# Antibody replacements against UPF0250 protein A9R00_04370

The target, UPF0250 protein A9R00_04370 from Oceanospirillales: MPIKSTLPKGALSGNKTPKDAPKIEFPCANYPVKVVGQCIAGYDTIVIEVMRRYDPSLDISKVHAKDSAKGTFRSITLYINATGKDQLEKLHAELTSLDCVKMVM

The starting antibody Fv, with heavy and light chains each numbered sequentially: VH: QVQLVQSGAEVKKPGASVKVSCKASGYTFTLYSLNWMRQAPGQGLEWMGWITPLIGRLKYADKFQGRVTFTLDTSISTAYMELSRLRSDDTAVYYCARIPYLSPFYFAYWGQGTLVTVSS VL: DVVMTQSPLSLPVTLGQPASISCRSSQSLVNFNGNTYLHWYLQKPGQSPQLLIYKASNRASGVPDRFSGSGSGTDFTLKISRVEAEDVGVYYCMQSIQQPLTFGQGTKLEIK

Predicted structure:
Amino acid sequence: MPIKSTLPKGALSGNKTPKDAPKIEFPCANYPVKVVGQCIAGYDTIVIEVMRRYDPSLDISKVHAKDSAKGTFRSITLYINATGKDQLEKLHAELTSLDCVKMVM
Amino acid sequence: QVQLVQSGAEVKKPGASVKVSCKASGYTFTLYSLNWMRQAPGQGLEWMGWITPLIGRLKYADKFQGRVTFTLDTSISTAYMELSRLRSDDTAVYYCARIPYLSPFYFAYWGQGTLVTVSS
Amino acid sequence: DVVMTQSPLSLPVTLGQPASISCRSSQSLVNFNGNTYLHWYLQKPGQSPQLLIYKASNRASGVPDRFSGSGSGTDFTLKISRVEAEDVGVYYCMQSIQQPLTFGQGTKLEIK
């Protein structure tokens, strides 16, 4: 999620346009990507491997993971340096193509 | 060449512990989870759990919870499985195994196995 | 736990003849993306298991095309079109739809 602030309107670097839907200005540090998929061995590593191809500076010490109540699904949240819309679209497409991934947010 | 080389056979008394090593080579150790299985003599395969070297996350099968410990030494690309309070029915060949690239659902590479014999 | 049941448990076969091994699961092995998480391994005498078939019907690298897998849902079959001497060993099915991962009891294939 882009950084939200209590600062006055206009203090945020392009977080929203005045008249249209919210926009992300690039580069956007600490952009959250949440990946939900099957709770299985290697899930985290596979997601991280794909993420690193799109952000080589990825900080894996900030990985957050959560299992569903029944242990069927696992979500993992990572924070990337988002450098452009094309980067995010390709990342989401590749993550969604993984057979262990159910959805990307 | 991907290789998983395990430590040698061990003979233990009931009540003791055993620590089996699995040294990985031919690939980037942190990119793949390792699974542990065992096979009692003349019996089928039984899954014991997994460990993810990249972030140190792990899961133990409920049957072994409280008796098994998985650890890593990433500096030498080695995983360890320790089983405590051994019983005679823990006599088995123990295996480590690795998933293929980007697919966590099956095991493409297996260690050679480590026979652990528990006898009084 | 998902129970995996193989039949037969012992399979003597004449060289050059076909062989068929059945595996049944106690619940569906199809996940949210429509893939089937049933896999076959061969353990040759004195060796570690080796992957033969993954996701019901895909041959692993280096596996001869005389091996084929089929089935969906809960009923699966491994077929060998012409058994060769090197095919001797114990065949295991395994499910990976949920933990704990579970194997069938094994089918020992041997030459008559």

All structures and binding effects here are computed estimates, untested by experiment.

## Tyrosine in place of heavy Arg57

Does this mutant bind more or less tightly than the starting design, our incumbent? Neither; predicted binding is about the same. Arginine sits near the like charge of target Arg74, whereas tyrosine rests against that residue and hydrogen-bonds to target Asp67. The pairing looks friendlier but brings no clear benefit, so the incumbent stays.

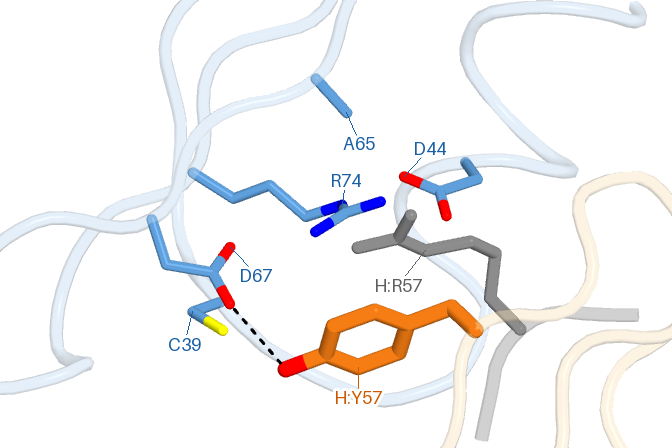
Tyrosine (orange) in place of heavy Arg57 (gray), with target residues including Asp67 and Arg74 in blue. Only one of the repeated predictions is pictured each time, with dashes for its possible hydrogen bonds; the text follows the consensus of the predictions, so the two can differ.

## Tyrosine in place of heavy Asn35

What consequence does this replacement have for binding? Essentially none is predicted. Asparagine grazes target Ala41, and tyrosine meets it more fully. Covering more of so small a side chain apparently adds little, and asparagine stays.

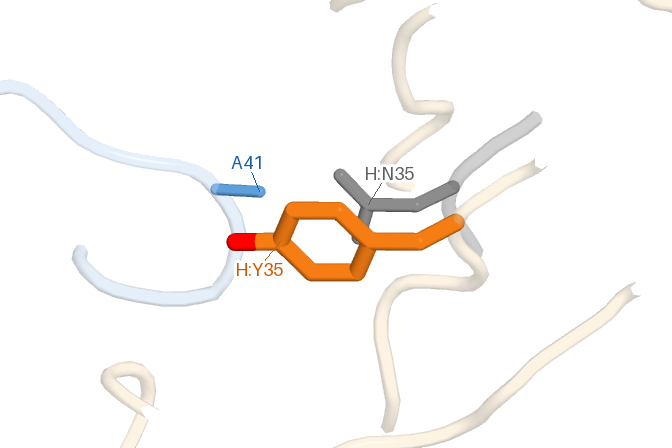
Tyrosine in place of heavy Asn35, with target Ala41.

## Phenylalanine in place of light Ser96

With phenylalanine here, is binding predicted to drop? No, it is predicted to stay level. The serine's backbone hydrogen bond to target Gln38 gives way to nonpolar contact with target Ile40. Gain and loss may cancel, and the incumbent stands.

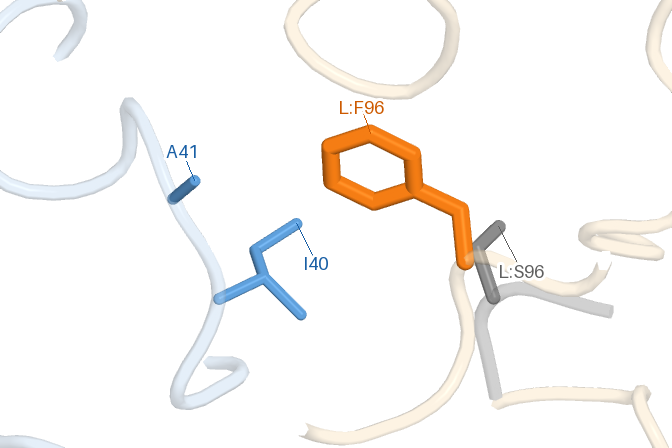
Phenylalanine in place of light Ser96, with target Ile40 and Ala41.

## Leucine in place of light Gln99

What does this replacement do to affinity? It lowers predicted affinity, so glutamine stays. Glutamine hydrogen-bonds to the backbone of target Cys39, which leucine's side chain cannot do. A greasy group may suit this polar spot poorly, but the mutant cannot be placed reliably, leaving the cause uncertain.

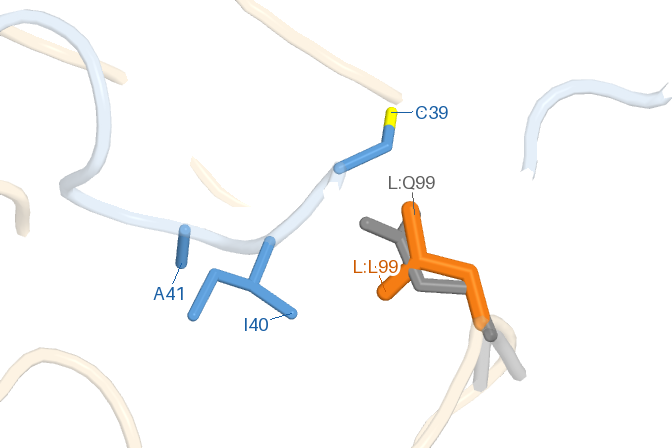
Leucine in place of light Gln99, with target Cys39, Ile40 and Ala41.

## Phenylalanine in place of heavy Thr52

Is this mutant a better or worse binder than the incumbent? Worse; predicted binding drops, and it is set aside. Threonine lightly brushes target Gly42 and Thr45, where a helix begins. A bulky ring may not fit there, though the modeled arrangement is too uncertain to confirm this.

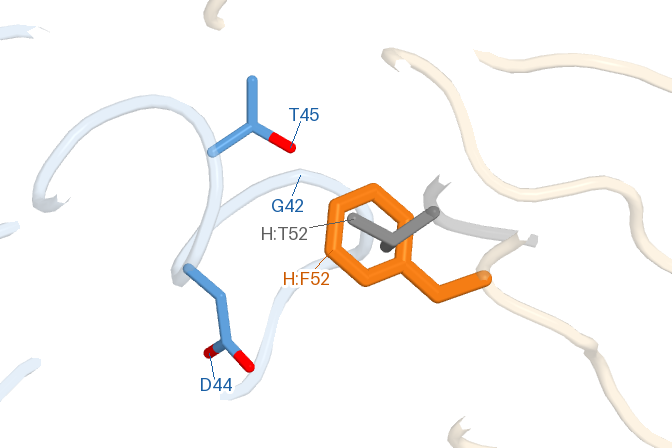
Phenylalanine in place of heavy Thr52, with target Gly42, Asp44 and Thr45.

## Leucine in place of light Tyr37

How does binding respond to leucine here? It is predicted to become far stronger, and this mutant becomes the incumbent. Tyrosine hydrogen-bonds to the backbone of target Asp99, while leucine only skims target Gln38. Nearby, light Phe32 gains contact with target Gly37, light Gln98 reaches target Lys70, and light Asn33 bonds to the backbone of target Val101, although light Ser96 loses its bond to target Gln38.

The smaller side chain may let the light-chain loops settle better. Some of these gains also appear in mutants whose predicted binding stays level, however, so the contacts do not fully explain the effect.

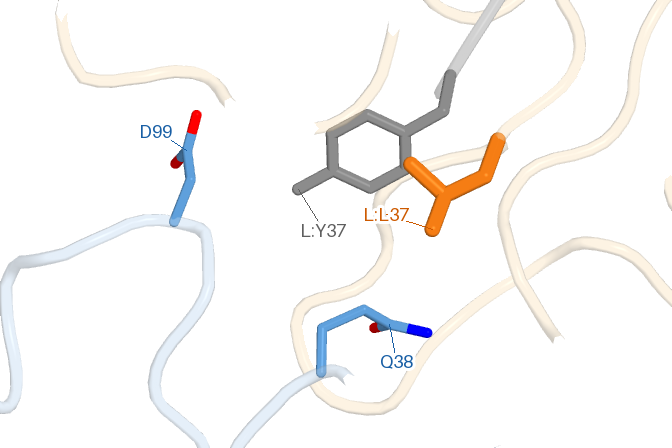
Leucine in place of light Tyr37, with target Gln38 and Asp99.

## Aspartate in place of light Gln99

Suppose aspartate is introduced: should binding fall? No, it is expected to hold steady, and the incumbent stays. Hydrogen bonds to the backbone of target Cys39 and Gly71 disappear, leaving faint contact with target Ile40, while heavy Arg57 gains a salt bridge to target Asp44. Glutamine's bonds thus seem replaceable. Leucine's earlier loss may reflect its lack of polarity, though the incumbent differs.

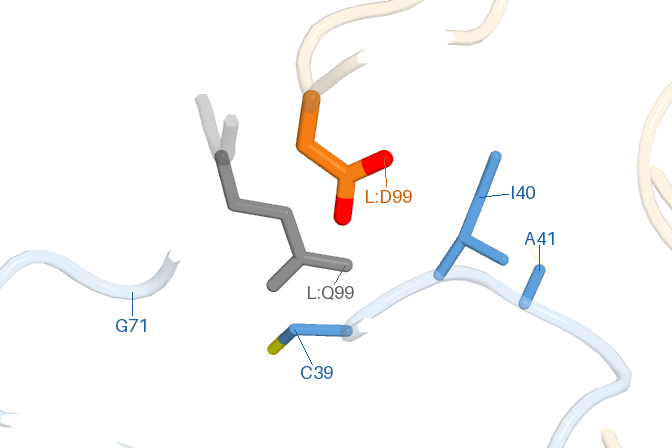
Aspartate in place of light Gln99, with target Cys39, Ile40 and Gly71.

## Valine in place of heavy Ile55

What does trimming this side chain do to affinity? It leaves computed affinity about unchanged. Isoleucine touches target Asp44, Ile48 and Ile60, and valine keeps only the last. The lost contacts presumably contribute little, but with nothing gained, isoleucine stays.

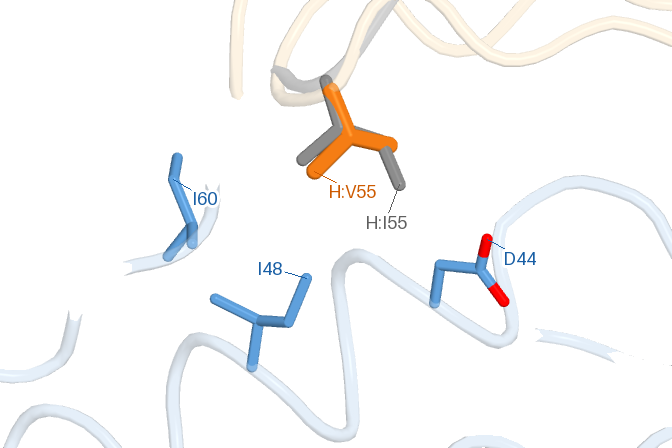
Valine in place of heavy Ile55, with target Asp44, Ile48 and Ile60.

## Glutamate in place of heavy Arg57

With this charge reversed, how does the mutant compare with the incumbent? It is predicted to bind about as well, so arginine remains. In the incumbent, arginine hydrogen-bonds to the backbone of target Val63 and lies near target Arg74. Glutamate loses that bond and only grazes target Arg74 and Asp44. With both charges nearby, this position seems indifferent among arginine, tyrosine and glutamate.

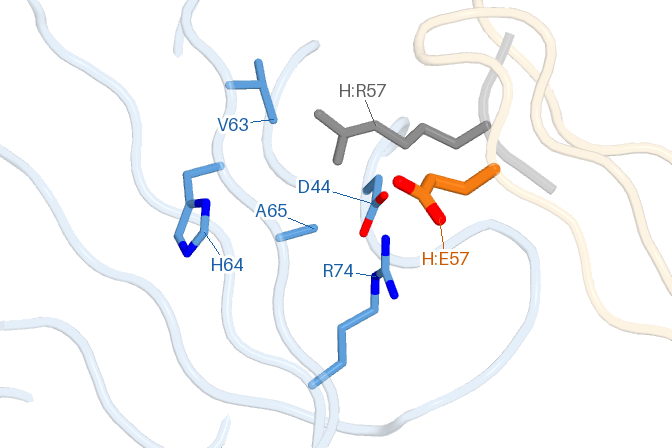
Glutamate in place of heavy Arg57, with target Asp44, Val63 and Arg74.

## Arginine in place of light Phe32

What follows for binding from this replacement? Predicted binding becomes weaker, and phenylalanine is kept. Its ring nestles among target Gly37, Gln38, Phe73, Cys100, Val101 and Lys102. Arginine retains only the lysine, whose positive charge it shares. Lost packing and repulsion probably both contribute.

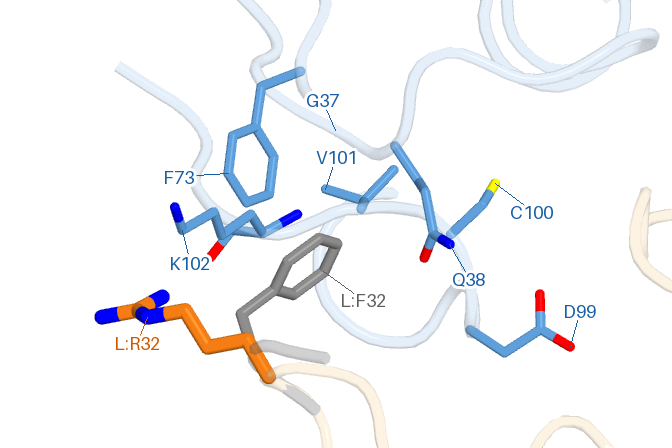
Arginine in place of light Phe32, with target Gln38, Phe73, Cys100, Val101 and Lys102.

## Glutamate in place of heavy Thr52

Assuming glutamate goes here, is binding predicted to drop? No, it is predicted to rise, and the replacement joins the incumbent. Where threonine scarcely reaches, glutamate hydrogen-bonds to the backbone of target Gly42 and Thr45 and to the latter's hydroxyl, while heavy Ser33 gives up its bond to target Gly42.

The start of a helix exposes backbone NH groups that welcome a carboxylate. That plausibly explains why glutamate helps where phenylalanine hurts.

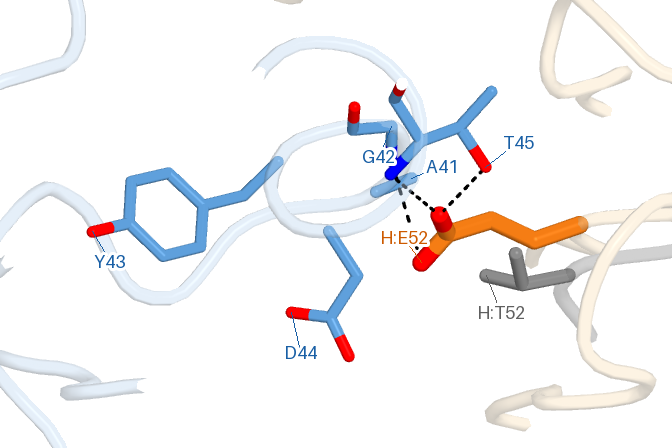
Glutamate in place of heavy Thr52, with target Ala41 through Thr45.

## Arginine in place of light Asn35

What does a positive charge here do to affinity? Modeled affinity stays about the same, and the incumbent is kept. Arginine lies against target Asp99, which asparagine hardly reaches, but forms no salt bridge. Light Lys55 meanwhile loses packing against that aspartate, so one contact may simply substitute for another.

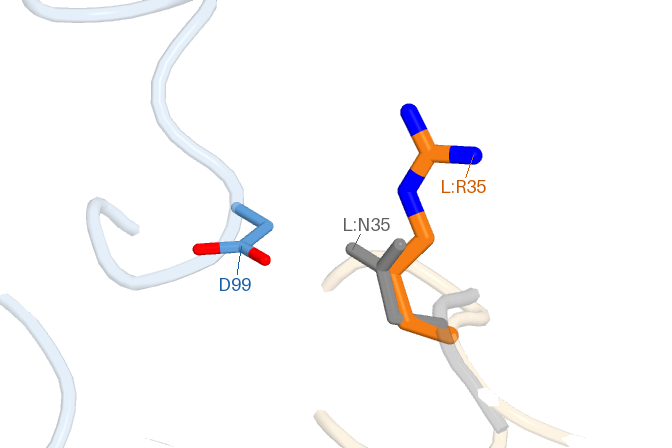
Arginine in place of light Asn35, with target Asp99.

## Isoleucine in place of heavy Leu54

Would this mutant bind more or less tightly than the incumbent? Less tightly; expected binding drops, so leucine stays. Both side chains touch target Thr45 and Ile48, but only leucine reaches target Ile60. Heavy Leu31 also loses contact with target Glu49. Since the two isomers are similarly hydrophobic, shape is the likely cause.

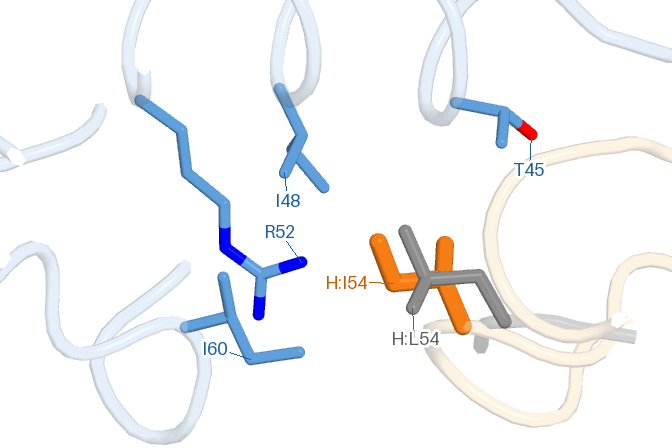
Isoleucine in place of heavy Leu54, with target Thr45, Ile48 and Ile60.

## Methionine in place of heavy Ser103

What consequence does methionine have here? Predicted binding becomes stronger, making this mutant the incumbent. Serine hydrogen-bonds to target Asp99, whereas methionine lies against it. Heavy Tyr101 also gains packing and a hydrogen bond with target Glu49, although heavy Glu52 loses its bond to target Gly42. The longer, flexible side chain may offer more through surface contact than serine does through a bond that competes with water.

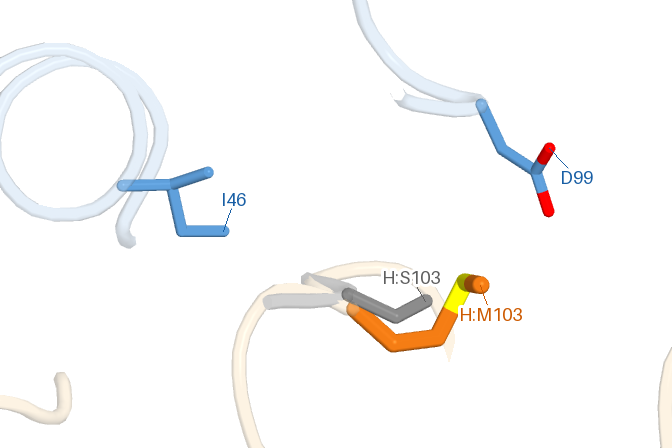
Methionine in place of heavy Ser103, with target Ile46 and Asp99.

## Tyrosine in place of heavy Pro104

If tyrosine is introduced, is binding predicted to drop? Yes, it is predicted to drop sharply, and proline stays. Proline fits against target Ile40, Ile46 and Cys100, while tyrosine finds no lasting contact. This hydrophobic patch probably lacks room for the larger ring, and proline may also hold its loop in shape.

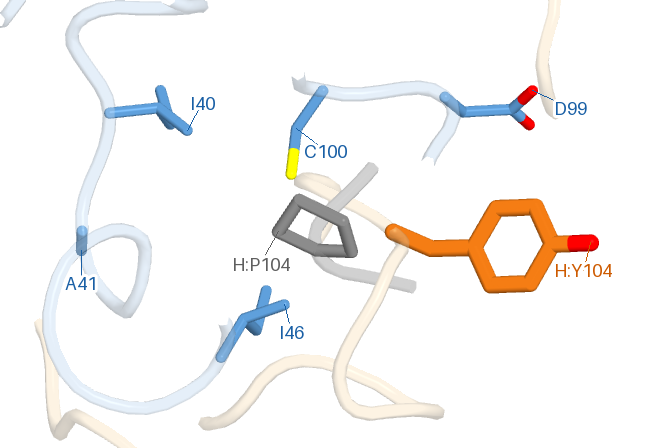
Tyrosine in place of heavy Pro104, with target Ile40, Ile46 and Cys100.

## The resulting design

The best design carries leucine in place of light Tyr37, glutamate in place of heavy Thr52 and methionine in place of heavy Ser103. It is predicted to bind far better than the start, with a confidently modeled interface.

Its sequence: VH: QVQLVQSGAEVKKPGASVKVSCKASGYTFTLYSLNWMRQAPGQGLEWMGWIEPLIGRLKYADKFQGRVTFTLDTSISTAYMELSRLRSDDTAVYYCARIPYLMPFYFAYWGQGTLVTVSS VL: DVVMTQSPLSLPVTLGQPASISCRSSQSLVNFNGNTLLHWYLQKPGQSPQLLIYKASNRASGVPDRFSGSGSGTDFTLKISRVEAEDVGVYYCMQSIQQPLTFGQGTKLEIK

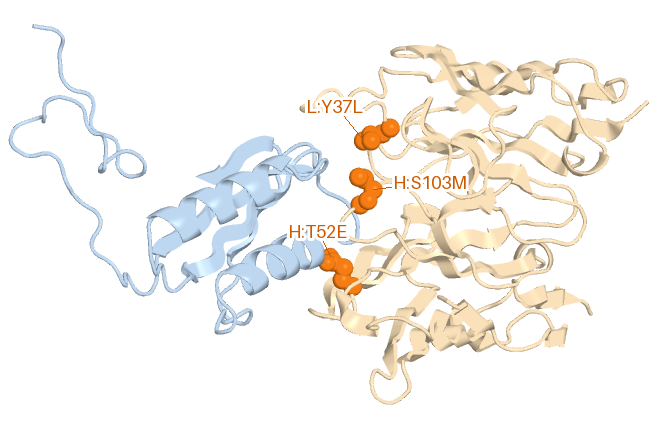
The final complex, with the target pale blue, the binder pale orange and the replaced side chains as orange spheres.

## What this target wants

The predictions favor closely fitted nonpolar side chains: heavy Pro104 against target Ile40 and Ile46, heavy Leu54 reaching target Ile60, and light Phe32 beside target Phe73 and Lys102. They also favor a carboxylate at heavy position 52, facing the start of the target helix, methionine at heavy position 103 against target Asp99, and leucine over tyrosine at light position 37.

Modeled polar contacts complete the interface, including heavy Tyr101 with target Glu49 and Arg53, and light Lys55 with target Asp99, though no mutant tests these directly. Heavy positions 35, 55 and 57 and light positions 35 and 96 tolerate the replacements tried without benefiting.

The predictions disfavor bulky aromatics at heavy positions 52 and 104, isoleucine's branching at heavy position 54, arginine at light position 32, and leucine instead of a polar residue at light position 99.